# Side-chain changes in a minibinder against a putative Vibrio phage tail assembly chaperone

The target is a putative phage tail assembly chaperone from Vibrio, or possibly one domain of it.

Target sequence: MKNEVAMKSEQAMAFIKTLQGEKSATVPLIVNGQVVHAGMGFKVSLTDYNNYINAMQGNKATLTAVTKDFLTRTVVSDDKALLVEVLKVPGLMDYIVGELLPQVAPDVKATLD

Starting binder: SRYSRQAAQNFQNFAPVVLRELAQAGVSDDDRAWVESQLDRFIRDGDEDAAERVFRFLEDNGLGLLARLLKFHVRKLAQ

This is the structural model for those sequences.
Amino acid sequence: MKNEVAMKSEQAMAFIKTLQGEKSATVPLIVNGQVVHAGMGFKVSLTDYNNYINAMQGNKATLTAVTKDFLTRTVVSDDKALLVEVLKVPGLMDYIVGELLPQVAPDVKATLD
Amino acid sequence: SRYSRQAAQNFQNFAPVVLRELAQAGVSDDDRAWVESQLDRFIRDGDEDAAERVFRFLEDNGLGLLARLLKFHVRKLAQ
């Protein structure tokens, strides 16, 4: 029965609250067999995430520019200088965003209406 | 849930971005039509193999960023 696996209302509220707020993520960077960074740090607010999702759907800037802006806004200060240089290397932006987004947006499964 | 519906809306809004990026990259009309057909199969029928074929196509054509973003949007549409 579907109801047997559902949280009680109070538990559900508490659980959802643990998912709110700024999300921390780490992206390890191993390039040509060298560990460049064990875990490049990112902190992503709901506003940061929503702005990125909306901006990629618009036509005001290229997808690359929008993604670079998102990454530079969300990287932790200690790793920002490295990120700027990393983004000049072909393919590393693609890798970083691909590892980052799943860490900051929860997996959701739902029955279609 | 509203979250699942938001993910579906985000994917529907992102599909035109895929077609736009393909056009800007000079992908042929025939290949763009094929990509659109595959995305429609995924949207309407839940054909996950169609989505995977698009990921491969994008990577093969040097559109890795777009492939990663599409993969993220497809993943948000739980089945």
């Amino acid at each position: 029965m579907k109801n047997e696996v559902a949280m009680k209302s109070e538990q559900a509220m508490a659980f959802i609250k643990t998912l709110q707020g700024e999300k921390s993520a780490t992206v390890p960077l191993i390039v040509n067999g060298q560990v460049v960074h064990a875990g490049m740090g990112f902190k992503v607010s709901l506003t940061d995430y929503n702005n990125y999702i909306n901006a990629m759907q618009g036509n005001k800037a290229t997808l690359t520019a929008v993604t670079k802006d998102f990454l530079t806004r969300t990287v932790v200060s200690d790793d920002k200088a490295l990120l700027v240089e990393v983004l000049k290397v072909p393919g590393l932006m693609d890798y970083i965003v691909g590892e980052l987004l799943p860490q900051v947006a929860p997996d959701v499964k739902a029955t279609l209406d | 849930s509203r979250y699942s519906r938001q993910a579906a809306q985000n994917f529907q809004n992102f599909a035109p971005v895929v077609l736009r990026e393909l056009a800007q990259a000079g992908v042929s009309d025939d290949d763009r039509a094929w990509v659109e057909s595959q995305l429609d199969r995924f949207i309407r029928d839940g054909d996950e193999d169609a989505a995977e074929r698009v990921f491969r196509f994008l990577e093969d054509n040097g559109l890795g960023l777009l492939a990663r973003l599409l993969k993220f949007h497809v993943r948000k549409l739980a089945q």

All structures here are models, and the effects on binding are predicted from them rather than measured.

1. S4K+F72K+Q79A greatly reduces predicted binding relative to the starting binder, the first baseline. No reliable complex emerges. Binder residues Ser4 and Gln79 make no lasting target contact, whereas Phe72, on helix 4, rests against the target's Tyr49, Leu101, Pro102 and Ala105. A charge on this largely nonpolar patch is the likeliest cause, though the changes are not separated.

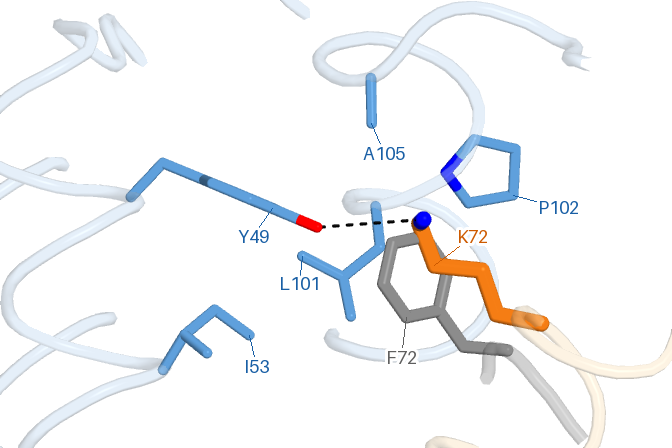
F72K beside target Tyr49, Leu101, Pro102 and Ala105, with the old side chain gray, the new one orange and target residues blue. These views use one predicted model apiece and draw its polar contacts as dashes; the text follows the consensus of the predictions, so the two can differ.

2. K76M improves predicted binding and becomes the baseline. On binder helix 4, Lys76 hydrogen-bonds to the backbone of target Pro106; methionine gives up that bond and leans on target Ala105. Binder Arg68 also leaves target Gly98. A nonpolar contact may be worth more here than a hydrogen bond that competes with water.

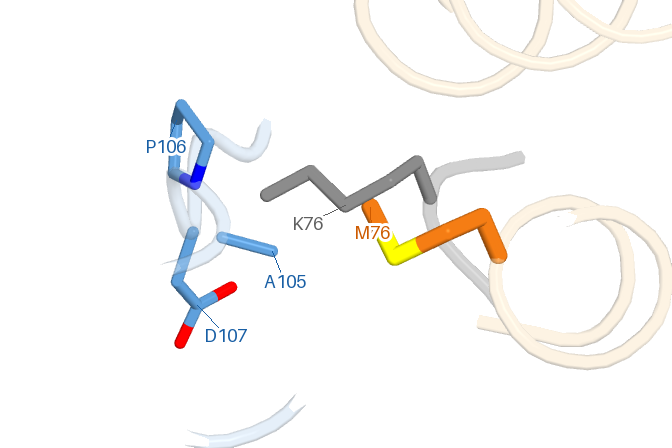
K76M with target Ala105, Pro106 and Asp107.

3. With S4P, predicted affinity is much lower. Neither residue holds a contact from this loop near the binder's N-terminus. Elsewhere, binder Asn13 and Met76 lose target Gln57 and Ala105, while Arg20, Leu65 and Arg68 gain contacts. Proline restricts the backbone, but these mixed shifts do not clearly explain the loss.

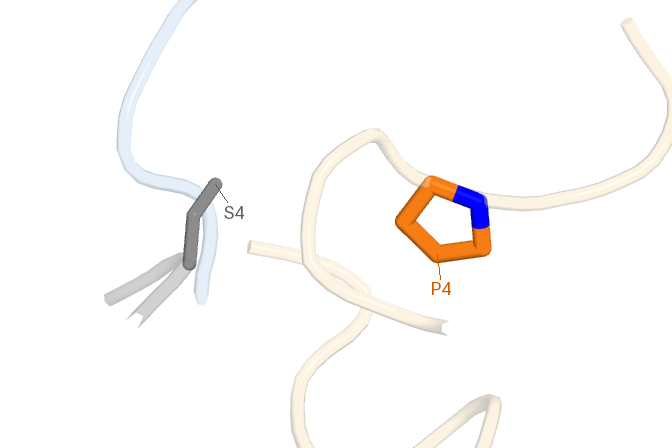
S4P, with the old binder laid onto the new pose and no target residue near enough to draw.

4. L65H is predicted to be very harmful. Leu65, on binder helix 4, nestles among target Leu63, Thr67 and Asp94, and its backbone hydrogen-bonds to Asp94. With histidine, the model cannot place the binder with confidence. A flat, polar ring probably substitutes poorly for a branched hydrocarbon in this niche.

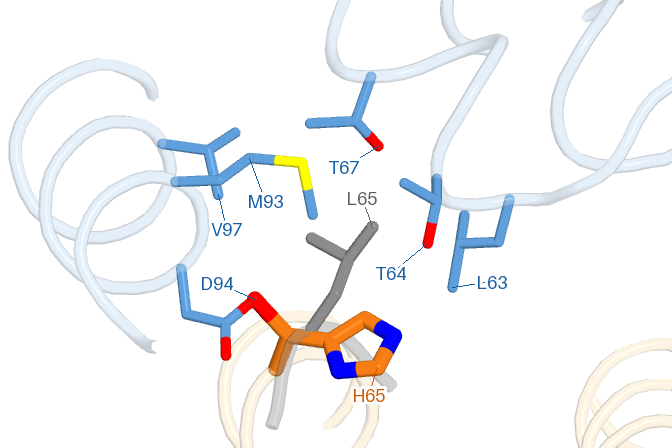
L65H among target Leu63, Thr67, Asp94 and Val97.

5. R2F+N10T+L65R sharply lowers predicted affinity. The binding arrangement becomes uncertain. In the baseline, binder Arg2 has no steady partner, Asn10 on helix 1 touches target Ile53, and Leu65 fills its niche. Putting a long, charged side chain in that niche is the chief suspect, although the other changes could contribute.

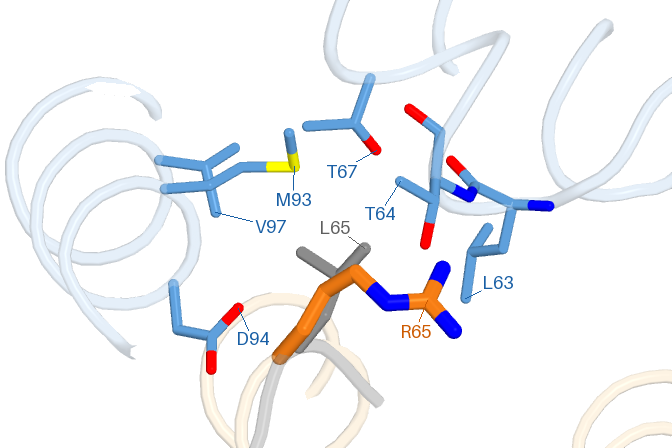
L65R, laid onto the earlier design's pose, near target Leu63, Thr67 and Asp94.

6. F72H leaves predicted binding essentially unchanged, and the baseline keeps phenylalanine. Histidine stays against target Tyr49 and Leu101 and adds a hydrogen bond to Tyr49, but gives up Pro102 and Ala105. Binder Leu65 also reaches target Val97, and Gln79 hydrogen-bonds to target Asp107. The new interactions plausibly offset the smaller ring's lost coverage.

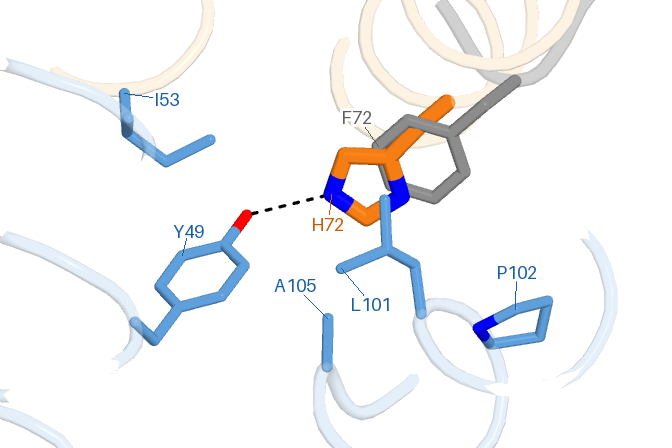
F72H with target Tyr49, Leu101, Pro102 and Ala105.

7. Predicted binding is greatly reduced by L69I. Leu69, on binder helix 4, meets target Tyr52, Met56, Leu63 and Val97; isoleucine retains only Met56 and Leu63. The binder shifts, gaining some contacts at Arg20 and Leu65, while its Asn13, Phe72 and Met76 lose target Gln57, Tyr49 and Ala105, respectively. Isoleucine is just as nonpolar but branches nearer the backbone, so shape appears to be decisive.

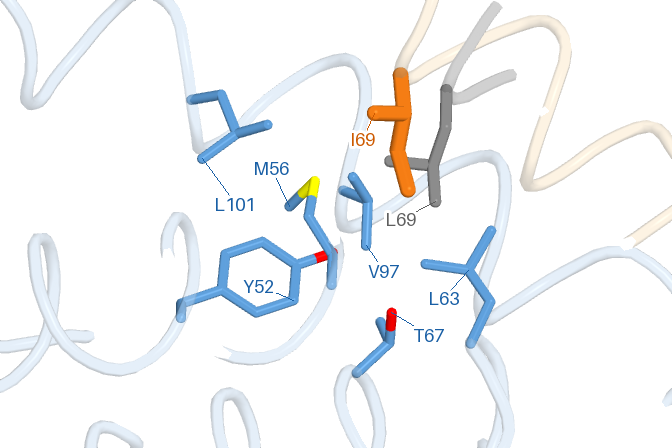
L69I with target Tyr52, Met56, Leu63 and Val97.

8. V17Q gives a much lower predicted affinity. Val17, on binder helix 1, lies against target Gln57, and replacing it leaves no dependable model of the complex. A polar target residue does not necessarily call for a polar partner: compact valine may fit against the carbon portion of Gln57 where a longer amide cannot.

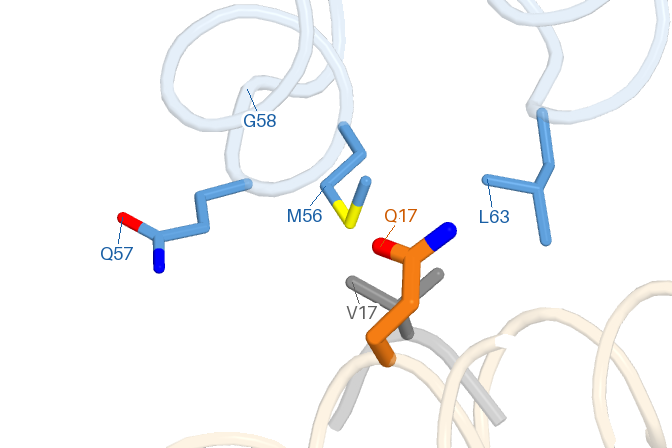
V17Q near target Met56, Gln57 and Gly58.

9. The combination Y3L+N10R+R68L is predicted to be strongly harmful. In the binder, Leu3 preserves tyrosine's contact with target Val108, while position 10 trades target Ile53 for a graze of Gln57. Position 68 moves from target Asp94 to Val97 and Gly98, and Phe72 and Met76 lose target Pro102 and Ala105. Removing a positive charge beside Asp94 may matter, but no single change can be blamed.

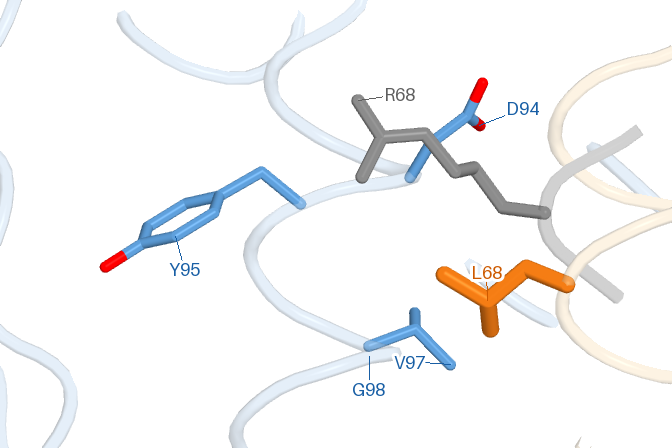
R68L with target Asp94, Val97 and Gly98.

10. Under L65H+R68K+L69V, predicted binding is severely reduced. No convincing pose remains. These changes alter the stretch of binder helix 4 that covers target Leu63, Asp94 and their neighbors. L65H is highly damaging alone, and valine shares the early branching of isoleucine at position 69. The effect of Lys68, which keeps the charge, cannot be read separately.

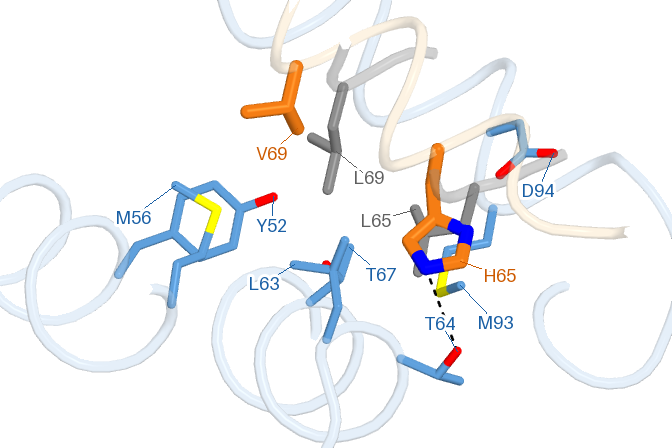
L65H and L69V near target Tyr52, Met56, Leu63, Thr67 and Asp94.

11. N10D+R20K+F72E makes predicted affinity far lower. The model finds no trustworthy placement. In the baseline, binder Asn10 touches target Ile53, and Arg20 on helix 1 hydrogen-bonds to the backbone of target Gly58 while lying against Asn59. Asp10 and Glu72 both bring negative charge to nonpolar surface, a plausible penalty because charged groups are costly to strip of water.

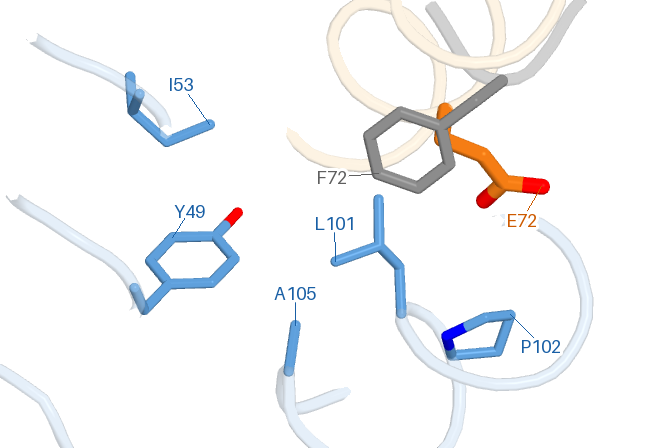
F72E with target Tyr49, Leu101, Pro102 and Ala105.

12. E21S is predicted to do substantial harm. Glu21, on binder helix 1, rests against target Leu63, which serine hardly reaches. Binder Asn13 and Met76 lose their contacts, although Leu65 and Arg68 pick up target Val97 and Gly98. Glutamate's methylene groups probably help cover Leu63, showing how a charged residue can contribute through its length.

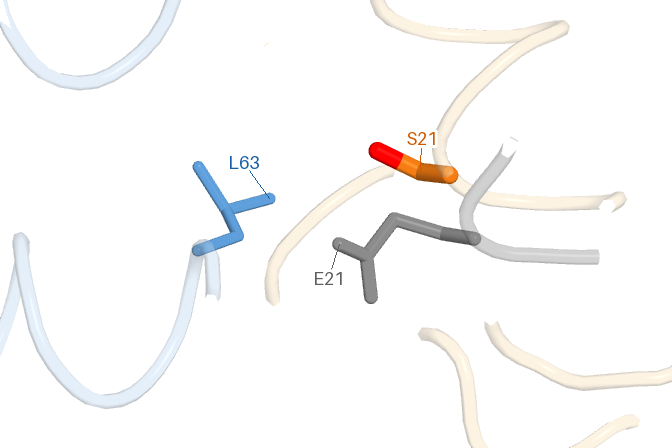
E21S beside target Leu63.

13. Predicted affinity is higher with A7K, which joins Met76 in the baseline. Ala7, on binder helix 1, has no lasting target contact, but lysine extends to target Val108. Binder Arg68 also regains target Gly98. Lysine's hydrocarbon stem can plausibly lie along the valine while its charged tip stays in water.

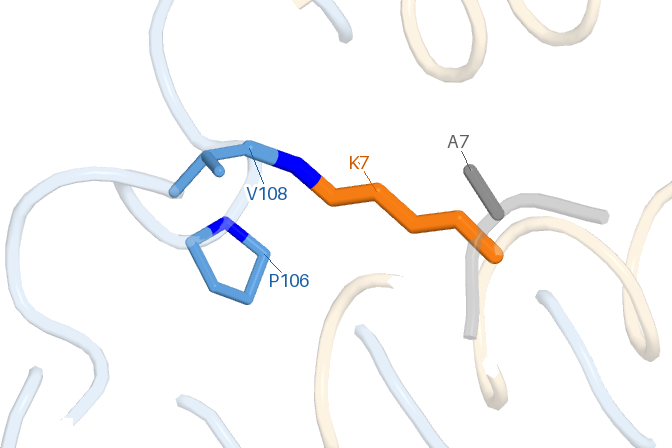
A7K near target Pro106 and Val108.

14. G64E+L65F+F72L greatly reduces predicted binding. The binder's position is no longer well defined. Its Gly64 only brushes target Asp94, so glutamate there could add both crowding and repulsion. Phenylalanine may be too bulky for the Leu65 niche, and Leu72 removes the ring beside target Tyr49. Any of these could contribute.

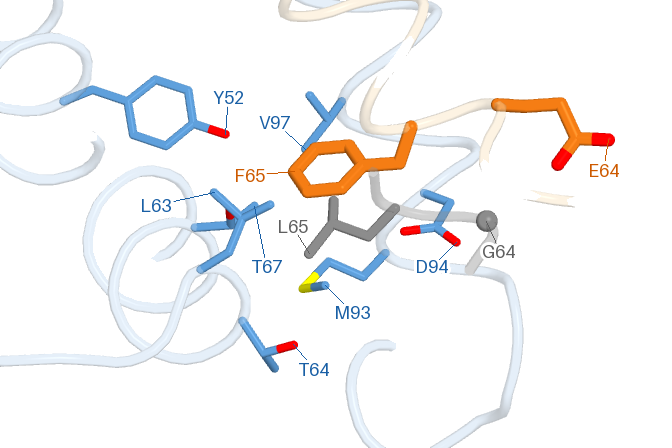
L65F and G64E near target Leu63, Thr67, Asp94 and Val97.

15. L65R alone is predicted to be very harmful. The leucine's fit among target Leu63, Thr67 and Asp94 gives way to an unresolved binding mode, so this change could by itself account for design 5. The nearby acidic Asp94 might seem to invite arginine, but the site appears to need a nonpolar side chain of leucine's size.

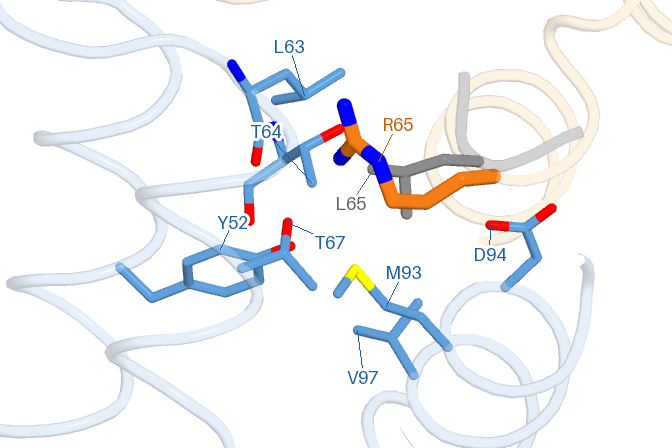
L65R, laid onto the earlier design's pose, among target Leu63, Thr67, Asp94 and Val97.

16. F72L on its own lowers predicted affinity, though less drastically than design 14. Leucine keeps target Leu101 but loses Tyr49, Pro102 and Ala105. Binder Asn13 leaves target Gln57, and Leu65 trades its packing against target Asp94 for Val97. Since histidine is tolerated, a flat ring that engages Tyr49 seems more useful than hydrophobicity alone.

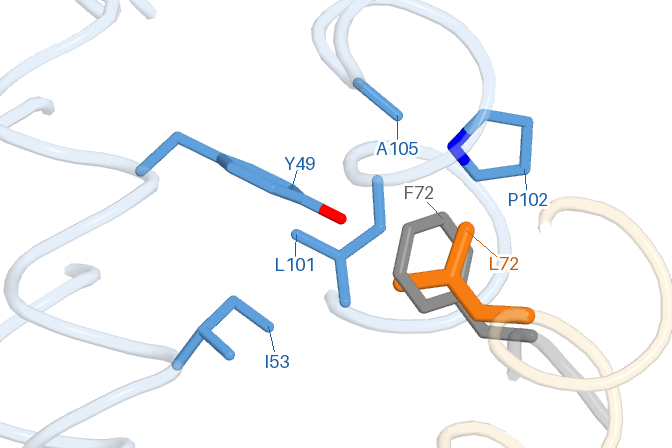
F72L with target Tyr49, Leu101, Pro102 and Ala105.

17. Predicted binding is much reduced with R20N+M76Y+Q79W. No credible complex is obtained. Asparagine may be too short to replace binder Arg20 at the backbone of target Gly58. Tyrosine replaces the flexible Met76 beside target Ala105, and tryptophan adds bulk at the previously unengaged C-terminus. Lost reach and crowding are both possible explanations.

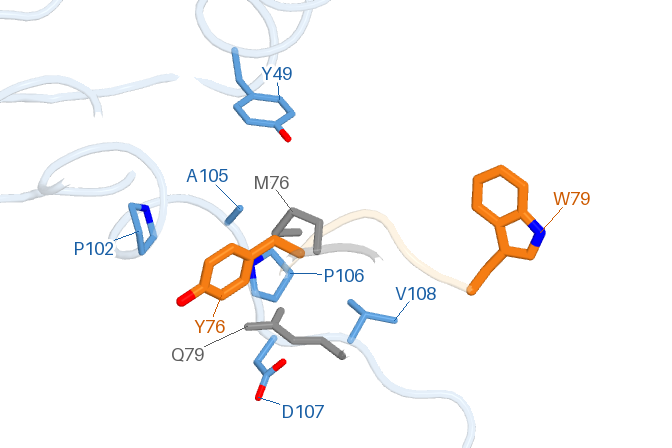
M76Y and Q79W near target Pro102, Ala105, Pro106 and Asp107.

18. R2P+S4P+N10R is predicted to be helpful and becomes the baseline. Binder Arg2 only skims target Asp113, and neither proline holds a contact. Arg10 lightly touches target Val108, whereas Asn10 lay against Ile53. Binder Leu65 gains target Val97, and Asn13 loses Gln57. The contacts do not explain the gain well, though the prolines may stiffen the N-terminal loop. S4P is harmful in design 3 and N10R belongs to the harmful design 9, so context appears to matter.

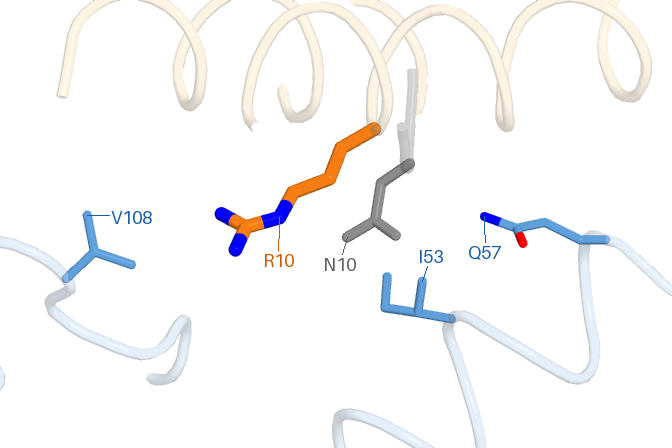
N10R with target Ile53, Gln57 and Val108.

19. R20K is predicted to be harmless but brings no clear gain, so arginine stays. Like Arg20 in this baseline, lysine hydrogen-bonds to the backbone of target Met56 and Gly58. Binder Val17 additionally meets Met56. Either long, positively charged donor seems adequate, which suggests that the other changes drive the loss in design 11.

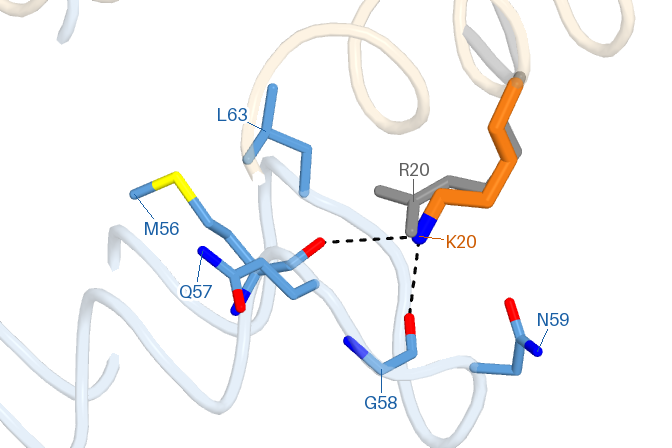
R20K with target Met56, Gln57 and Gly58.

The best design overall is design 18, which carries R2P+S4P+A7K+N10R+K76M. Its predicted binding is greatly improved over the start, and its interface is modelled with confidence.

Final binder: SPYPRQKAQRFQNFAPVVLRELAQAGVSDDDRAWVESQLDRFIRDGDEDAAERVFRFLEDNGLGLLARLLKFHVRMLAQ

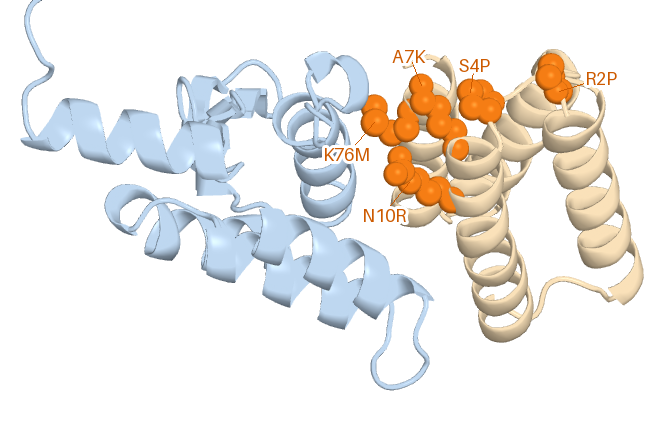
The whole final complex, with the target pale blue, the binder pale orange and side chains that differ from the start as orange spheres.

The predictions favor a closely fitted nonpolar face on binder helix 4. Leucine suits position 65, against target Leu63, Thr67, Asp94 and Val97, and position 69, against target Tyr52, Met56 and Leu63. Position 72 prefers a ring, phenylalanine or histidine, beside target Tyr49 and Leu101. Binder Arg68 and Arg75 flank this core at target Asp94 and Pro102, although neither is tested alone.

On binder helix 1, the predictions favor compact Val17 against target Gln57, arginine or lysine at position 20 for the backbone of target Met56 and Gly58, and a side chain with glutamate's reach at position 21 to cover target Leu63. Binder Phe14, never varied, also rests on Met56.

The predicted gains come from the edges: Met76, Lys7 and the combined Pro2, Pro4 and Arg10. None is among the final model's main contacts, so their roles are less certain. The predictions argue against histidine or arginine at binder position 65, early branching at 69, glutamine at 17, serine at 21, leucine at 72 and Pro4 without its accompanying changes. Lysine and glutamate at 72 also look unfavorable, though they appear only in combinations.